User: The target is a tail assembly chaperone from Moraxella.

Target sequence: MAKTLTDDELAQLERQEQEQAQAKQTQNEPDYAQDLSILFPNQSLLIGGKTVKLKEYAFVEWLALRQTYAPFIAKFTALMTASDDVLVDDVLAFFEDEFADLKGLLLASLDEPADFLDSLTLTEMESLMLGWWQVNKHFFMKSVVRAVRKNQTKSQSAGA

Starting binder: SSPERALFRGKLSLFFYVVRGALRGMERAIRELEELAARSDVSPETREAVRELIRRARIVLERRRRQ

Structure prediction before any mutation:
């Protein structure tokens, strides 16, 4: 605002600001979900020269996985919501600490035998974990997003 | 400090900023990815993946700015 606005111009600006605020408030869950699907589409991977396909879990399959791996999902959600700056090393350390559960989640997304994972190098395993996340992130999104929004509501002045 | 780990960090950062609606965080993450794409030790495949992520992140940022 470089100069004095007329009453009409101020009224228009205020209406535009209210309309933007209303659109933000009436926004449903789809806003970030569509953005995430644009950022992270599904993909195939090369692991040790082999093309490896990761599949999105079928709905019924996910219902069983969600129950079986509920402690893993809860711990991952807590990690992702503990601070604004989650380090990749913390995520990798978590995956290593919780690998018994993660292995089951990875194998459920693969069309490979269980011993496929046993021979992967660290770099190959990290690539697989990233691909698995890319394909199945939306199943985990609901708990993380819900927790993030809950923390934002409680912590209005989110620090620096 | 491998390029693949830097790419993974960039993806995780973008996920976090999109969920929180932190547009300045998204802008910073894009800038860091541009620096990653410029490194000489990045394989052609990884460089292409970084460029594609930047392109998609800019689409998302533009959508958010229109709202």
């Amino acid at each position: 605002m470089a100069k004095t606005l007329t009453d009409d111009e101020l009224a228009q600006l205020e209406r535009q600001e209210q309309e933007q605020a209303q659109a933000k408030q009436t926004q449903n869950e789809p806003d970030y979900a569509q953005d995430l699907s644009i950022l992270f589409p599904n993909q195939s991977l090369l692991i040790g020269g082999k093309t490896v396909k990761l599949k999105e879990y079928a709905f019924v399959e996910w219902l069983a996985l969600r129950q079986t791996y509920a402690p893993f999902i809860a711990k991952f959600t807590a990690l992702m919501t503990a601070s604004d700056d989650v380090l990749v090393d913390d995520v990798l350390a978590f995956f290593e600490d919780e690998f018994a559960d993660l292995k089951g989640l990875l194998l459920a997304s693969l069309d490979e035998p269980a011993d496929f994972l046993d021979s992967l190098t660290l770099t190959e395993m990290e690539s697989l974990m990233l691909g698995w996340w890319q394909v199945n992130k939306h199943f985990f999104m609901k708990s993380v997003v819900r927790a993030v929004r809950k923390n934002q509501t409680k912590s209005q002045s989110a620090g620096a | 400090s491998s390029p693949e780990r830097a790419l993974f960090r960039g993806k995780l950062s973008l996920f976090f900023y999109v969920v929180r609606g932190a547009l300045r965080g998204m802008e910073r993450a894009i800038r860091e990815l541009e620096e990653l794409a410029a490194r000489s030790d990045v394989s052609p495949e990884t460089r292409e993946a970084v460029r594609e992520l930047i392109r998609r992140a800019r689409i998302v940022l533009e959508r958010r700015r229109r709202q």

All structures and binding outcomes here are computer predictions, not measurements.

Categorise the binder replacement Arg5→Asn: is it predicted to enhance affinity, reduce it or be neutral?

Model: Neutral, by prediction. Arg5, in the binder's first helix, forms salt bridges with the target's Asp89 and Glu126, whereas Asn only grazes Leu92. Those bridges appear dispensable. The starting design stays.

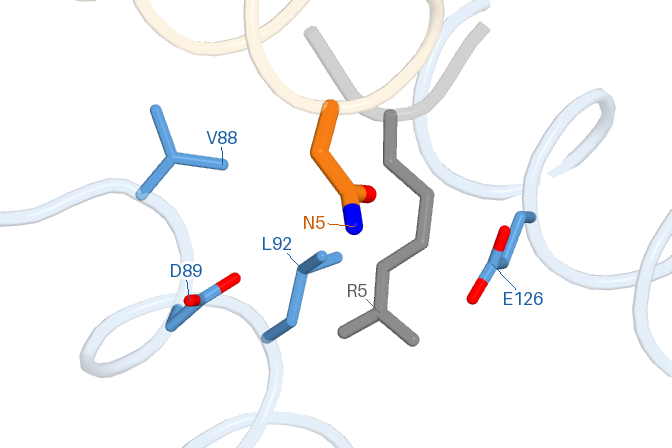
Arg5→Asn near the target's Asp89, Leu92 and Glu126, with the old side chain gray, the new one orange and target residues blue. Throughout, dashed lines are the polar contacts of just the one model drawn; the discussion ignores those that don't recur across predictions.

User: Is complex formation predicted to be favoured or disfavoured by Ala57→Met?

Model: Disfavoured. Ala57, in the third helix, lightly touches the target's Leu39. With Met the binder cannot be placed reliably, so crowding by the longer side chain is only a guess. Ala stays.

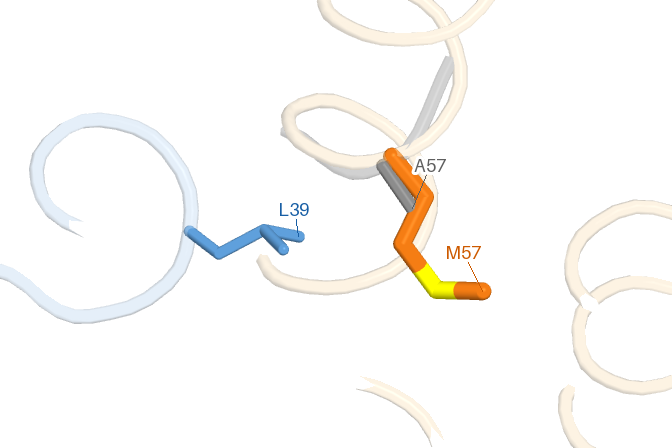
Ala57→Met, overlaid on the earlier pose, beside the target's Leu39.

User: I'm deciding whether to order the Arg56→Met variant. Should it bind better or worse than the best design so far?

Model: Worse, the prediction says. Arg56, in the third helix, hydrogen-bonds to the backbone of the target's Ile38 and lies against Ile38, Leu39 and Pro41. Met cannot donate that bond, which may matter, though its binding position is uncertain. Arg stays.

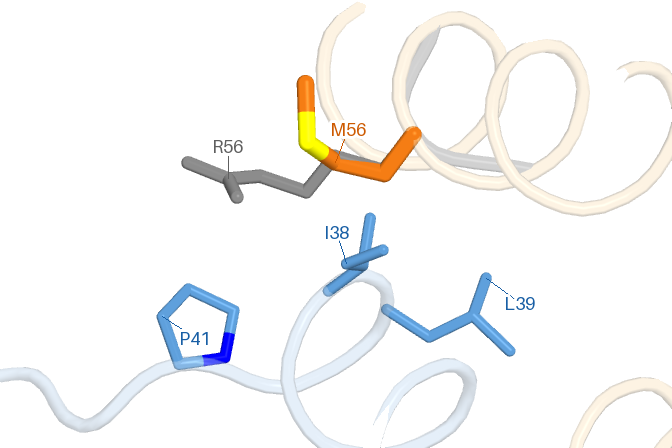
Arg56→Met, overlaid on the earlier pose, with the target's Ile38, Leu39 and Pro41.

User: Tell me what Arg63→Ile does to predicted affinity.

Model: It leaves it about unchanged. Arg63, late in the third helix, hydrogen-bonds to the target's Gln34, pairs with Asp35 and rests against Ile38. Ile just brushes Ile38, and some first-helix packing disappears too, so Arg63's polar contacts seem optional. The replacement is not kept.

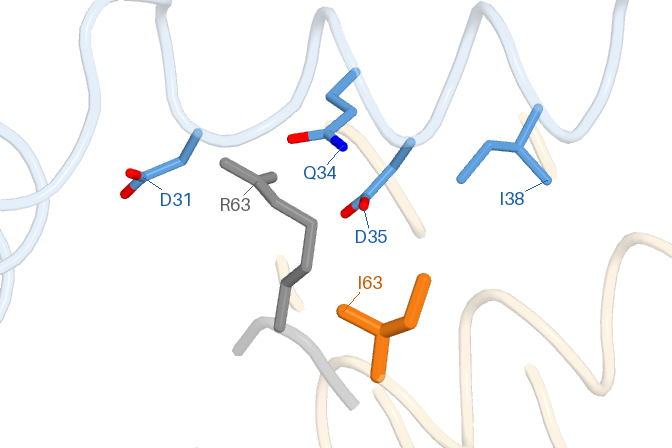
Arg63→Ile with the target's Gln34, Asp35 and Ile38.

User: How would you categorise the predicted effect of Phe16→Ile on affinity?

Model: Affinity-enhancing. In the first helix, Phe16 hardly reaches the target's Met80, while Ile nestles against Met80 and Val86. The compact, branched side chain probably fits this hydrophobic patch better than a ring. The binder's Arg20 also gains a hydrogen bond to Met80's backbone. This becomes the best design so far.

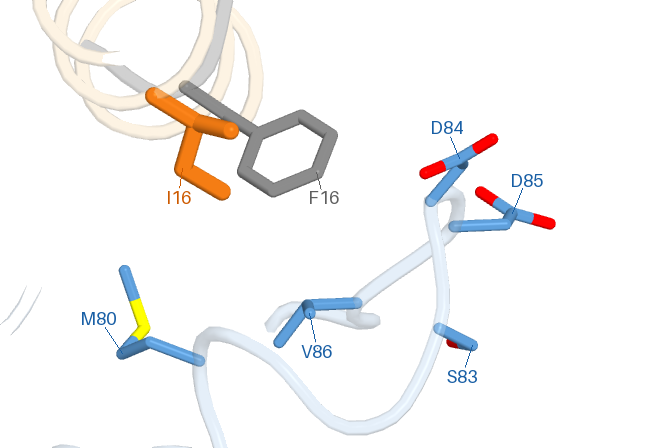
Phe16→Ile with the target's Met80 and Val86.

User: Does Arg5→His favour or disfavour the modelled complex?

Model: Neither; formation is about the same. His trades the salt bridges for a hydrogen bond and packing with the target's Glu126. Together with Asn, this suggests a tolerant position. The Ile16 design stands, still with Arg5.

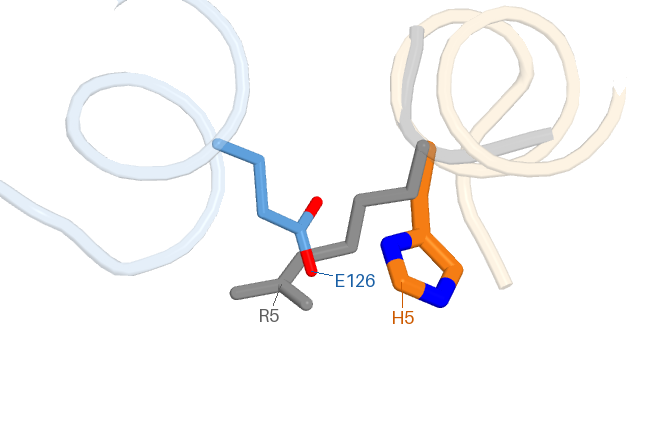
Arg5→His beside the target's Glu126, with the old binder overlaid on the new pose.

User: If I order Phe15→Glu, should I expect better or worse binding?

Model: Far worse; predicted binding drops sharply. Phe15, in the first helix, sits among the target's Leu36, Phe40, Met80 and Trp133. The Glu variant has no dependable placement, but burying a charge among those nonpolar side chains is likely to be costly. Phe stays.

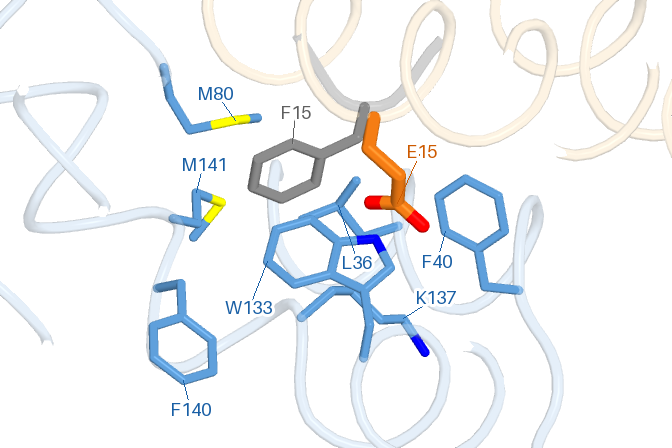
Phe15→Glu, overlaid on the earlier pose, among the target's Leu36, Phe40, Met80 and Trp133.

User: Tell me what Val19→Ile does to computed affinity.

Model: It raises it. Val19, near the end of the first helix, contacts the target's Val144 and Val145. Ile keeps both and reaches Met141, plausibly filling spare hydrophobic space. The binder's Tyr17 and Arg28 also gain a hydrogen bond and a salt bridge, respectively, with the target's Asp85. The best design so far now carries Ile16 and Ile19.

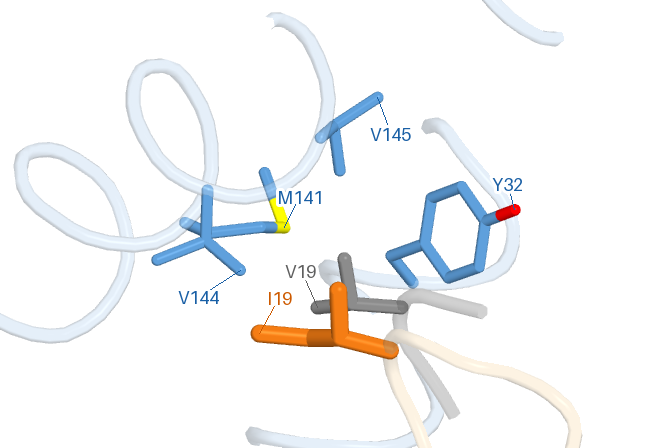
Val19→Ile with the target's Met141, Val144 and Val145.

User: Categorise Ser13→Ala by its predicted effect on affinity.

Model: Affinity-reducing. Ser13, in the first helix, skims the target's Val86, and Ala makes no lasting contact. Nearby contacts rearrange, with the binder's Leu12 leaving the target's Met80 for Val88, but none clearly explains the loss. Ser stays.

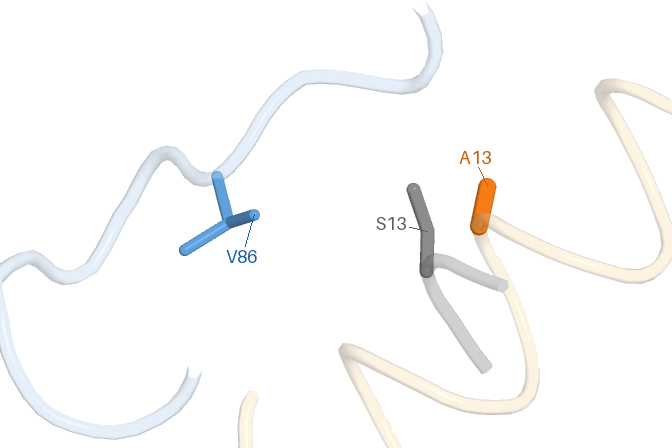
Ser13→Ala near the target's Val86.

User: Is complex formation expected to be favoured by Thr46→Leu?

Model: It is disfavoured in the prediction. Neither residue at this third-helix position steadily contacts the target. The binder's Tyr17 loses its hydrogen bond to the target's Asp85, but any link to this replacement would be indirect. Thr stays.

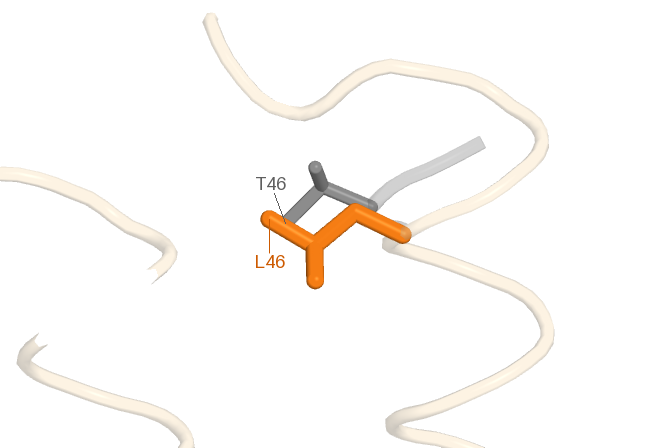
Thr46→Leu, with no target residue close enough to draw.

User: I'm considering Gly21→Asn. Is it predicted to bind better or worse than the best design so far?

Model: Much worse. Gly21, in the loop after the first helix, has no regular target contact; Asn grazes the target's Pro30 and Tyr32, and first-helix contacts shift. The turn may need glycine's small size or backbone freedom. Gly stays.

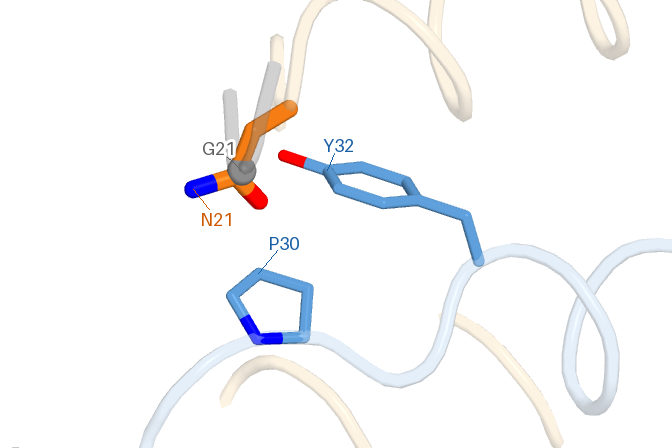
Gly21→Asn near the target's Pro30 and Tyr32.

User: Tell me what Arg20→Lys does to modelled affinity.

Model: It lowers it. Arg20, ending the first helix, forms a salt bridge with the target's Asp84 and hydrogen-bonds to Ser83's backbone. Lys keeps the bridge and leans on Val148 but loses the backbone bond. Charge alone seems insufficient without arginine's broad hydrogen-bonding tip. Arg stays.

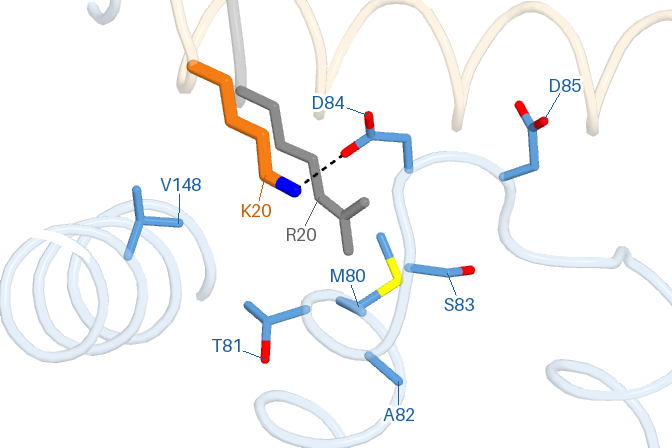
Arg20→Lys with the target's Ser83, Asp84 and Val148.

User: Which category does the prediction give Arg20→Ala?

Model: Strongly affinity-reducing. Ala loses both the backbone bond and the salt bridge, leaving only faint contact with the target's Val148 and Gln152. The steeper fall than with Lys suggests that both interactions contribute. Arg again stays.

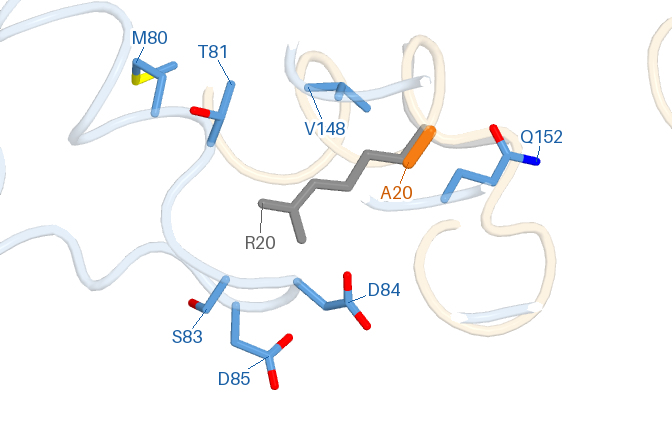
Arg20→Ala with the target's Ser83, Asp84, Val148 and Gln152.

User: Is the predicted complex favoured or disfavoured by Val60→Glu?

Model: Heavily disfavoured. Val60, in the third helix, sits against the target's Asp35 and Ile38. No trustworthy arrangement emerges for Glu, though a negative charge would be expected to repel Asp35 and suit Ile38 poorly. Val stays.

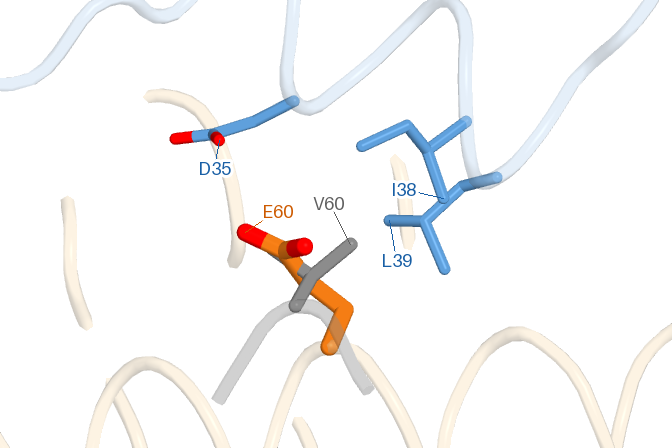
Val60→Glu with the target's Asp35, Ile38 and Leu39.

User: Before I order Met26→Leu, should I expect it to bind better or worse?

Model: Far better, as predicted. Neither residue at this second-helix position steadily touches the target, yet the binder shifts. Its Phe8 moves from the target's Val88 to Leu122 and Glu126, and its Arg9 pairs with Asp89 as Arg5 loses its salt bridges. Leu might alter the binder's internal packing, but the contacts do not establish a cause. Leu26 joins Ile16 and Ile19 in the best design so far.

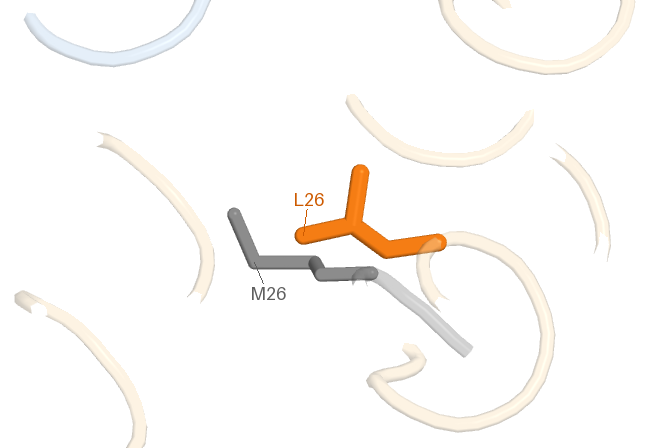
Met26→Leu, with no target residue close enough to draw.

User: Tell me what Ala57→Pro does to predicted affinity.

Model: It lowers it greatly. Pro presses more closely on the target's Leu39 than Ala does, but the binder's Phe8 and Lys11 lose their contacts with the target's Leu122 and Phe40, respectively. Proline probably distorts the third helix. Taken with Met, this suggests the position needs a small, helix-friendly residue. Ala stays.

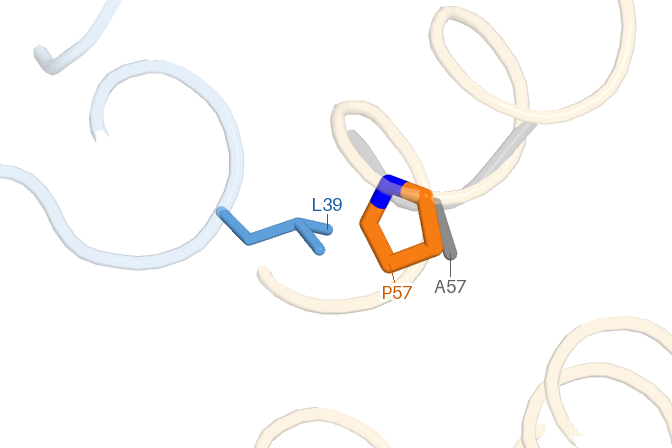
Ala57→Pro beside the target's Leu39, with the old binder overlaid on the new pose.

User: Categorise the predicted effect of Tyr17→Asn.

Model: Strongly affinity-reducing. In the shifted arrangement, Tyr17 of the first helix hydrogen-bonds to the target's Asp35 and lies against Asp35 and Leu39. Asn keeps none of this, presumably being too short and lacking the ring's packing surface. Tyr stays.

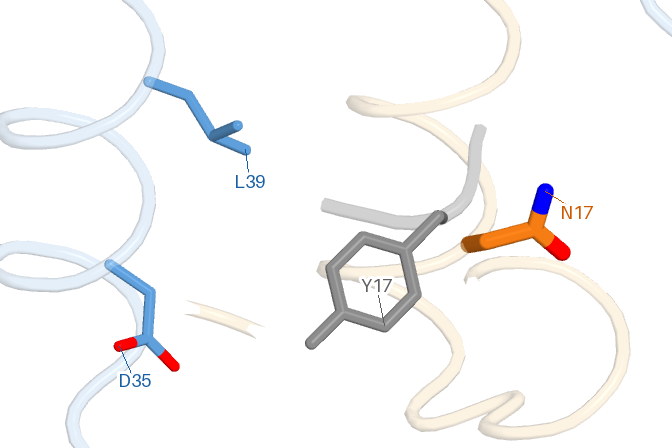
Tyr17→Asn with the target's Asp35 and Leu39.

User: Which design is best overall?

Model: The one carrying Phe16→Ile, Val19→Ile and Met26→Leu. It is predicted to bind far better than the starting design, and its interface is modelled with confidence.

Final sequence: SSPERALFRGKLSLFIYVIRGALRGLERAIRELEELAARSDVSPETREAVRELIRRARIVLERRRRQ

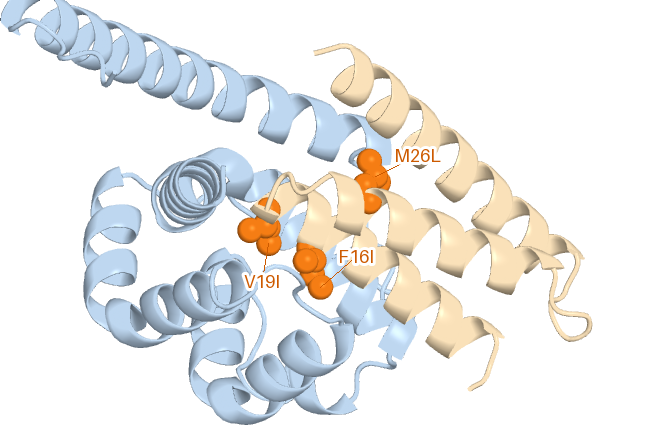
The whole final complex, with the target pale blue, the binder pale orange and the side chains that differ from the start as orange spheres.

User: What does this target want from a binder?

Model: The predictions favour a hydrophobic face on the binder's first helix. Aromatic Phe15 meets the target's Phe40 and Trp133. Branched Ile16 and Ile19 both contact its Met80, with Ile16 also reaching Val86, Val88 and Val91, and Ile19 reaching Phe76, Trp133 and Val148. The binder's Phe8, Leu12, Leu14 and Val18 extend this face, though no variant tests them.

Around it, the predictions favour long side chains that both pack and hydrogen-bond: Tyr17 at the target's Asp35, and Arg20 at the backbone of its Met80, Ser83 and Asp84. On the third helix, they favour Arg56, small Ala57 and nonpolar Val60 along the target's Ile38 and Leu39. Binder positions 5 and 63 look more forgiving despite their starting salt bridges.

Residues with little or no target contact matter too, with Ser13, Gly21, Leu26 and Thr46 preferred over the alternatives tried. The predictions argue against negative charge at binder positions 15 and 60, bulk or proline at 57, and shorter side chains at 17 and 20.